# Designing a minibinder against a bacterial cysteine hydrolase family protein

Target sequence: MTLRAIGIDTALIIIDLQQGTAKNPFIHPIGGVIENASKLVTVFRRHQFPVVFISFRPNARPSRNDSIKTGAQEAPVDFLSPLPALHPAPGDILIEKTTWSAFAGTELDPILKERGITRLVLAGVATSIGVESSARAAYDLGYGLVVVSDAITDLRRETHDNSLERVFPIIAEIGLTVDVIGAFED

Starting binder: SVLGYDPNDPSNPLFFYWLWNKAEERLAELARSGDDSPEAREEARRLRQLAREAKAAFDSFLERYR

All structures, and every verdict on whether a change strengthened, weakened or maintained binding, were computed rather than measured.

## L62->F

The L62->F variant's predicted grip on the target was looser than before. In the binder's second helix, L62 had rested against target L155 and made a backbone hydrogen bond to R156. Phenylalanine touched both without that bond, and the binder shifted, pulling its Y5 off target P58, N59 and A60. The ring may have been too bulky here.

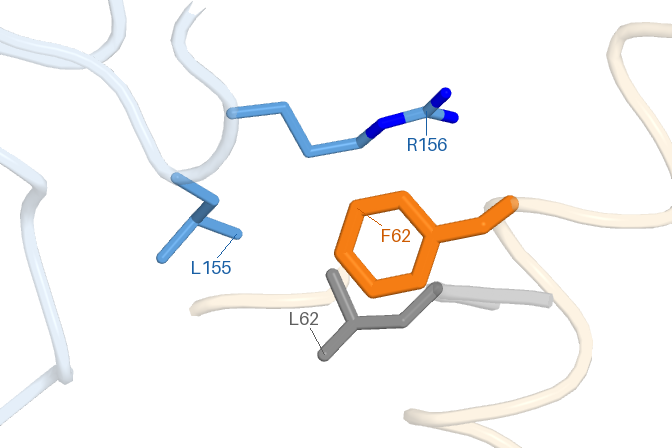
L62->F beside target L155 and R156, with the old side chain gray, the new one orange and target residues blue. Here and below, any dashes link polar atoms that lie close in one sampled model; only those that persist from model to model count as bonds in the text.

## L14->F/E63->I

For L14->F/E63->I, predicted affinity declined steeply, and no reliable bound structure emerged. L14, in the first helix, had nestled among target T21, N24, F26 and L155, with a backbone hydrogen bond to N24. Binder E63 had only grazed target R156, so crowding at position 14 seemed the likelier cause.

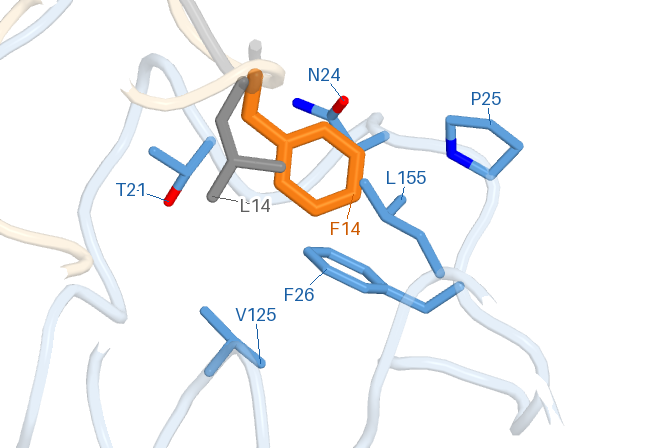
L14->F laid onto the earlier pose, near target T21, N24, F26 and L155.

## S11->Y/L14->T/Y17->V/L62->I

With S11->Y/L14->T/Y17->V/L62->I included, the binder was expected to fall far behind the working design. Its placement was uncertain, and all four positions had been in contact with the target. Loop residue S11, for instance, had hydrogen-bonded to target T99, while Y17 had covered target K23, N24 and P25. No single substitution could be blamed.

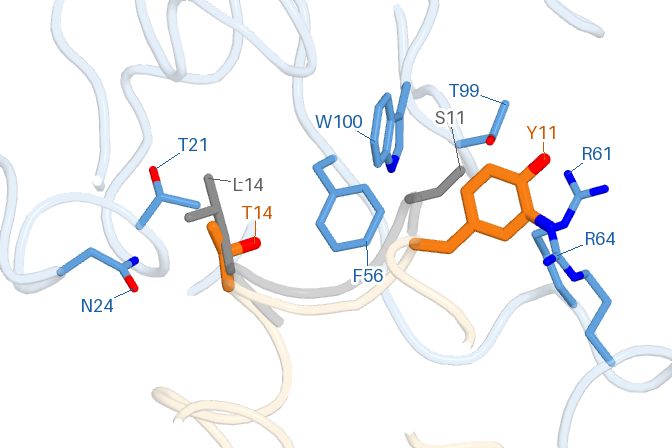
L14->T and S11->Y near target T21, N24, F56, T99 and W100.

## P13->S/L19->M/F58->R/E63->D

From what the model said, P13->S/L19->M/F58->R/E63->D likely left binding about unchanged. Binder F58 had leaned on target P25 and L155, whereas arginine hydrogen-bonded to N24. The other three positions had little or no contact. As the binder shifted, gained and lost contacts may have balanced out. The starting binder remained the working design.

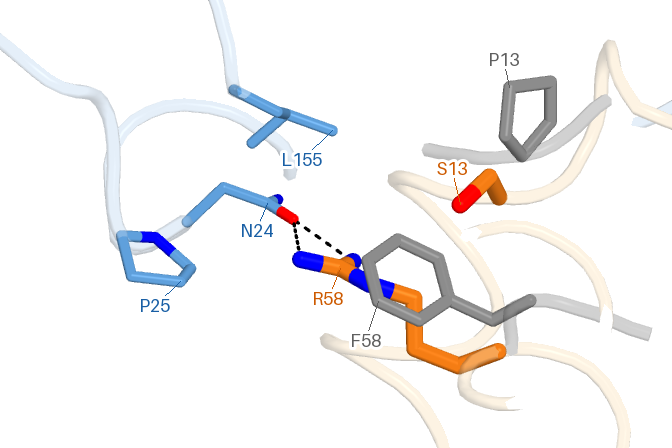
F58->R and P13->S near target N24, P25 and L155.

## L14->W

The L14->W variant's modelled hold on the target was weaker. Tryptophan kept leucine's neighbors, reached target F56, F79 and A126, and hydrogen-bonded to target D16. However, the backbone bond to N24 disappeared, the binder moved, and its Y65 lost a backbone bond to target R156. Extra contacts apparently did not repay the cost of fitting a large ring.

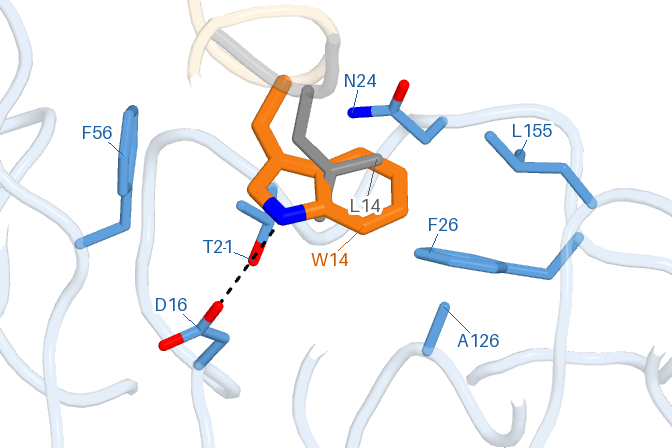
L14->W among target D16, T21, N24, F26, F56, A126 and L155.

## F15->V

For F15->V, computed affinity dropped. Valine still met target P58 and F79, as phenylalanine had from the first helix. But the binder settled differently: its S11 left target F56 and T99, and its L14 left F26. The larger side chain probably helped hold these neighbors in position.

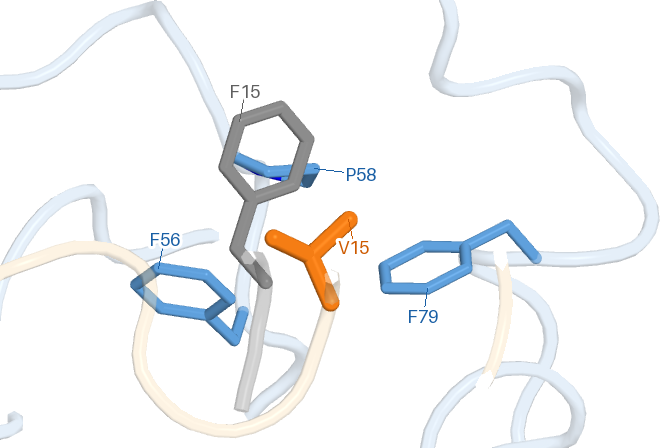
F15->V beside target F56, P58 and F79.

## R66->K

As long as R66->K was included, the binder was predicted to outbind the working design. Both positively charged side chains, at the binder's C-terminus, only brushed target R156. Far away, binder Y5 gained contact with target Q73, but the contacts offered no clear explanation. This variant became the working design.

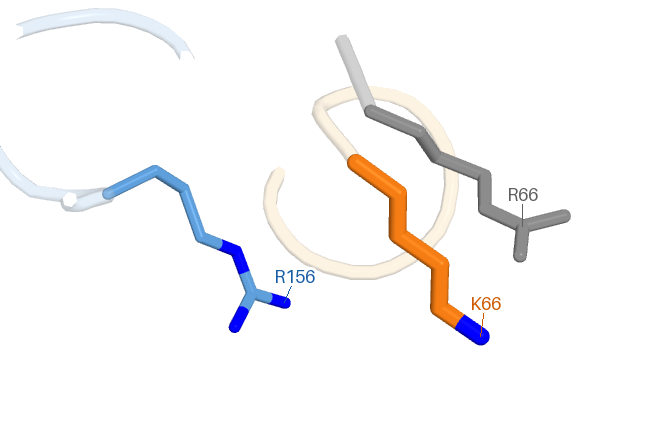
R66->K next to target R156.

## S11->H/F15->M

According to the model, S11->H/F15->M likely diminished binding. Histidine kept serine's contacts with target F56 and T99, adding R61 and a backbone bond to W100. Methionine retained target P58 and F79 and also reached F56. Yet binder P10 lost its packing against W100, and Y65 its backbone bond to R156, so the local gains may have come at a cost elsewhere.

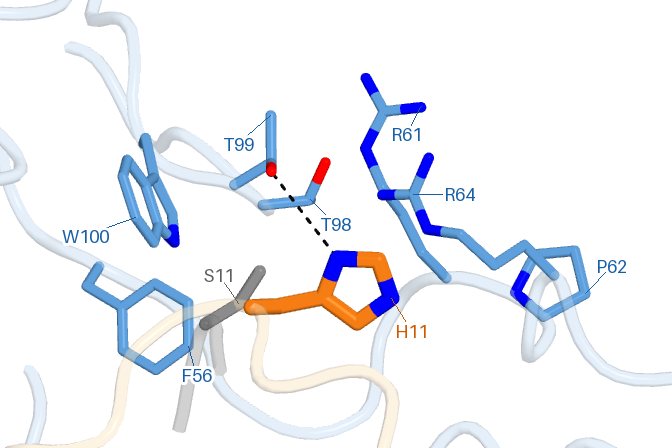
S11->H near target F56, R61, T99 and W100.

## Y5->F/S11->G

The Y5->F/S11->G variant's grip was predicted to loosen. Binder Y5 had lain along target P58, N59, A60 and Q73, but phenylalanine found no lasting partner in the shifted complex. Glycine made a backbone bond to target W100 while giving up serine's contacts with F56 and T99. Removing both hydroxyls plausibly loosened the binder's N-terminal loop.

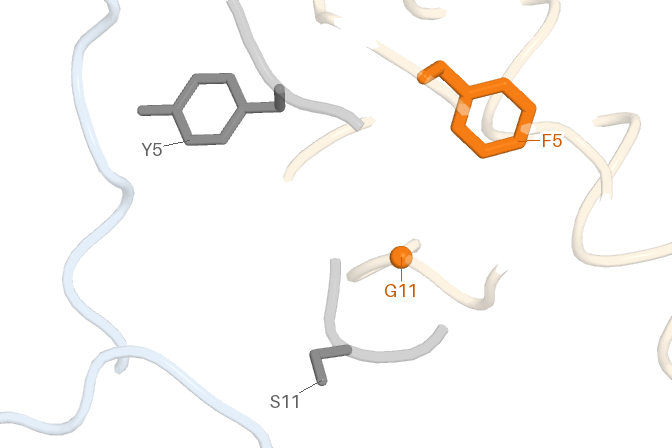
Y5->F and S11->G, with the old binder laid onto the new pose and no target residue close enough to draw.

## S11->N/N21->Q

For S11->N/N21->Q, predicted affinity improved. Asparagine preserved serine's contact with target F56 and hydrogen bond to T99, and added a hydrogen bond to W100. Its compact amide, able to donate and accept such bonds, seemed well suited to the site. Binder position 21 had no stable contact before or after, although its contribution could not be excluded. Both substitutions entered the working design.

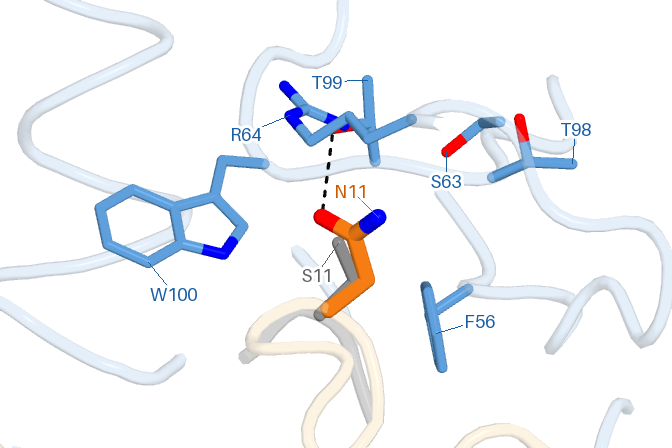
S11->N near target F56, T99 and W100.

## Y5->F/L14->I

Carrying Y5->F/L14->I, the binder was expected to underperform the working design by a wide margin. This time F5 retained tyrosine's contacts. Isoleucine stayed against target T21 and N24 but lost F26 and L155, and binder F58 also left L155. Branching closer to the backbone may have kept isoleucine from filling leucine's space, though its effect was not isolated.

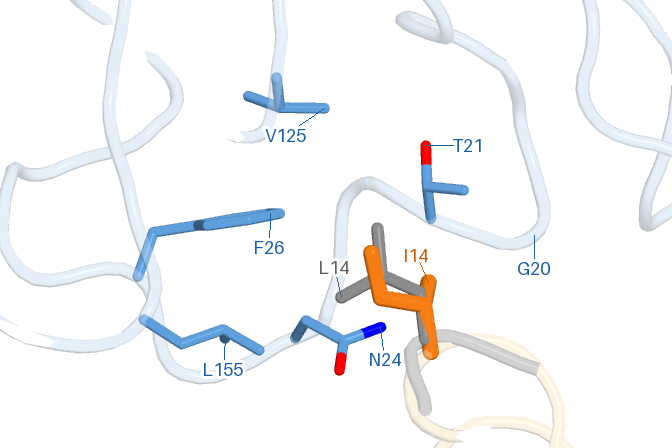
L14->I near target T21, N24, F26 and L155.

## Y17->I/Q21->Y/F58->M/L62->Y

The model indicated that Y17->I/Q21->Y/F58->M/L62->Y likely weakened binding severely. It produced no trustworthy complex. Binder Y17, F58 and L62 had together covered target K23, N24, P25 and L155, while Q21 had lacked a regular partner. Reshaping so much of that surface may have spoiled the fit.

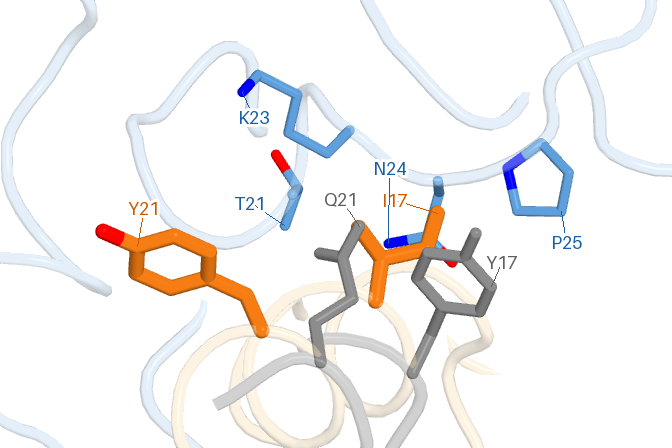
Y17->I and Q21->Y laid onto the earlier pose, near target T21, K23, N24 and P25.

## G4->M/L14->P

The G4->M/L14->P variant's computed grip was looser. In the binder's loop, M4 reached target Q73 and formed a backbone bond with R61, where glycine had merely skimmed A60. Proline, however, kept only faint contacts, and the binder moved. Short and lacking a backbone NH, proline probably could not replace leucine's packing and hydrogen bond to target N24.

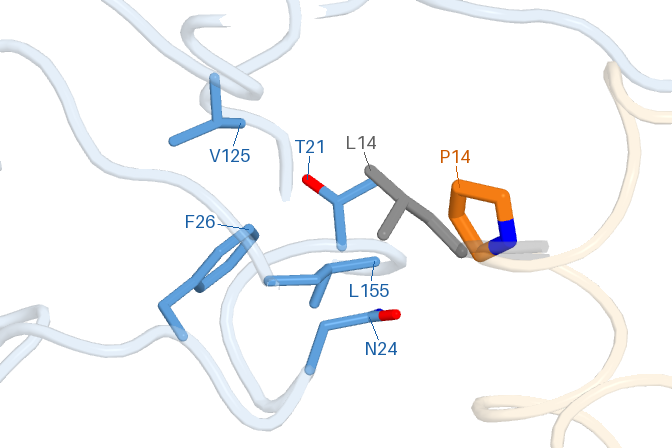
L14->P near target T21, N24, F26 and L155.

## P10->V/Y17->V

For P10->V/Y17->V, modelled affinity fell sharply. Binder V10 touched target W100 but lacked proline's backbone bond to it, and neighboring N11 lost its W100 bond too. V17 kept target N24 and P25 but no longer reached K23. Proline's rigidity may have organized the loop, although either substitution could have caused the decline.

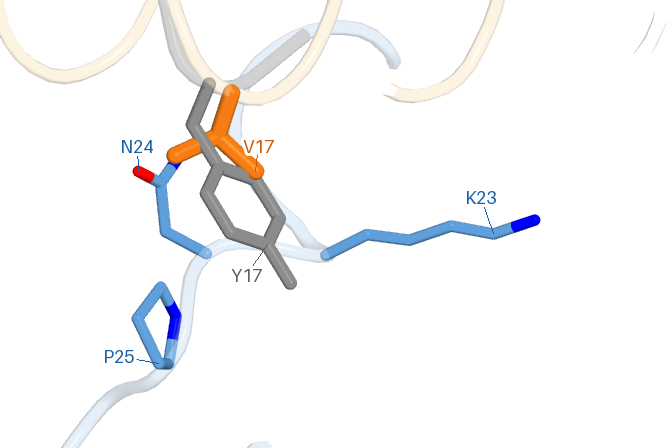
Y17->V beside target K23, N24 and P25.

## D6->E/N12->A/Y17->R/F58->V

With D6->E/N12->A/Y17->R/F58->V present, the binder was predicted to trail the working design badly. No dependable binding arrangement was found. Binder D6 and N12 had made little or no contact, whereas Y17 and F58 had both rested on target P25. Losing both rings, and placing a positive charge near target K23, were possible causes.

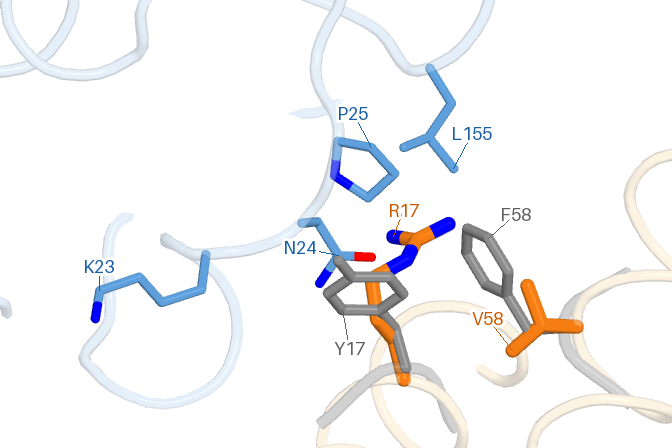
Y17->R and F58->V laid onto the earlier pose, near target K23, N24, P25 and L155.

## Y17->G/W18->Y/W20->Y/Y65->Q

From what the model said, Y17->G/W18->Y/W20->Y/Y65->Q likely enhanced binding. Binder Y18 kept tryptophan's contacts with target G20, P76 and F79, reached K23, and added a hydrogen bond to D78, a natural partner for its hydroxyl. G17 withdrew from target K23 and P25, perhaps making room, since binder Q21 now touched K23 and E25 formed a salt bridge with it.

Binder position 20 remained without lasting contact. Q65 lay against target R156 and T159, giving up tyrosine's hydrogen bonds to S128 and R156. No substitution could be credited alone, and all four were kept.

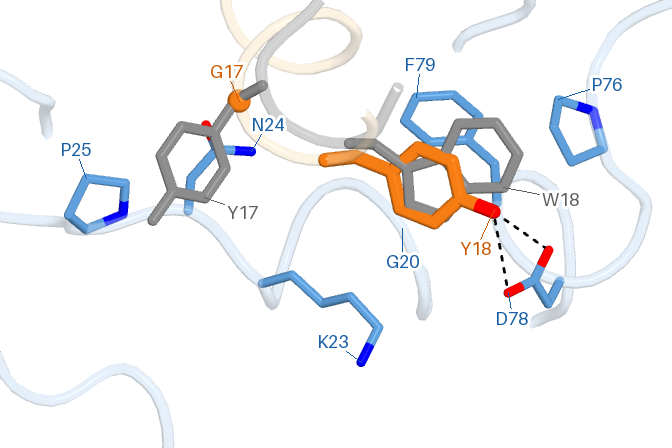
W18->Y and Y17->G near target G20, K23, N24, P76, D78 and F79.

## The final design

The best design carried S11->N/Y17->G/W18->Y/W20->Y/N21->Q/Y65->Q/R66->K. It was predicted to bind far better than the starting binder, with a confidently modelled interface.

Final binder: SVLGYDPNDPNNPLFFGYLYQKAEERLAELARSGDDSPEAREEARRLRQLAREAKAAFDSFLERQK

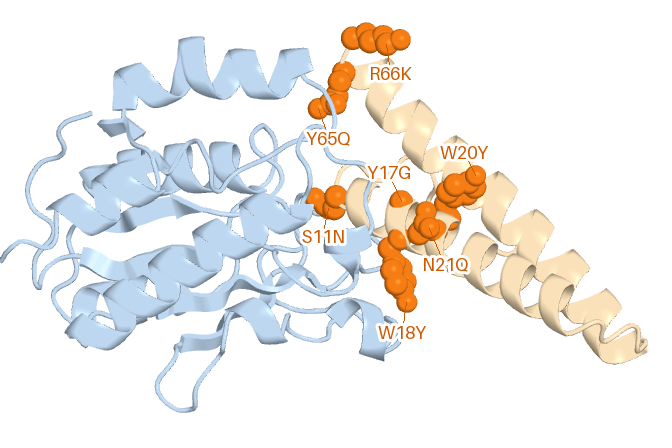
The whole final complex, with the target pale blue, the binder pale orange and side chains that differ from the start as orange spheres.

## What this target wants from a binder

The predictions favored a close-fitting hydrophobic center: binder L14 among target T21, N24, F26 and L155, and binder F15 against target P58 and F79. In the second helix, F58 and L62 covered target L155, while F61 met W100 and I129. Position 58 appeared more forgiving, accepting arginine in one combination.

Around that center, the predictions favored well-placed polar groups. Binder N11 bonded to target T99 and W100, supported by P10, while Y5 lay along target P58 to A60. Binder Y18 and K22 engaged target D78, and binder E25 paired with target K23. Rings at binder positions 17 and 65 were dispensable, at least alongside their accompanying substitutions.

The predictions argued against replacing L14, shrinking F15 or putting a ring at binder position 62. Additional contacts were no guarantee of better predicted binding, particularly when existing hydrogen bonds were lost.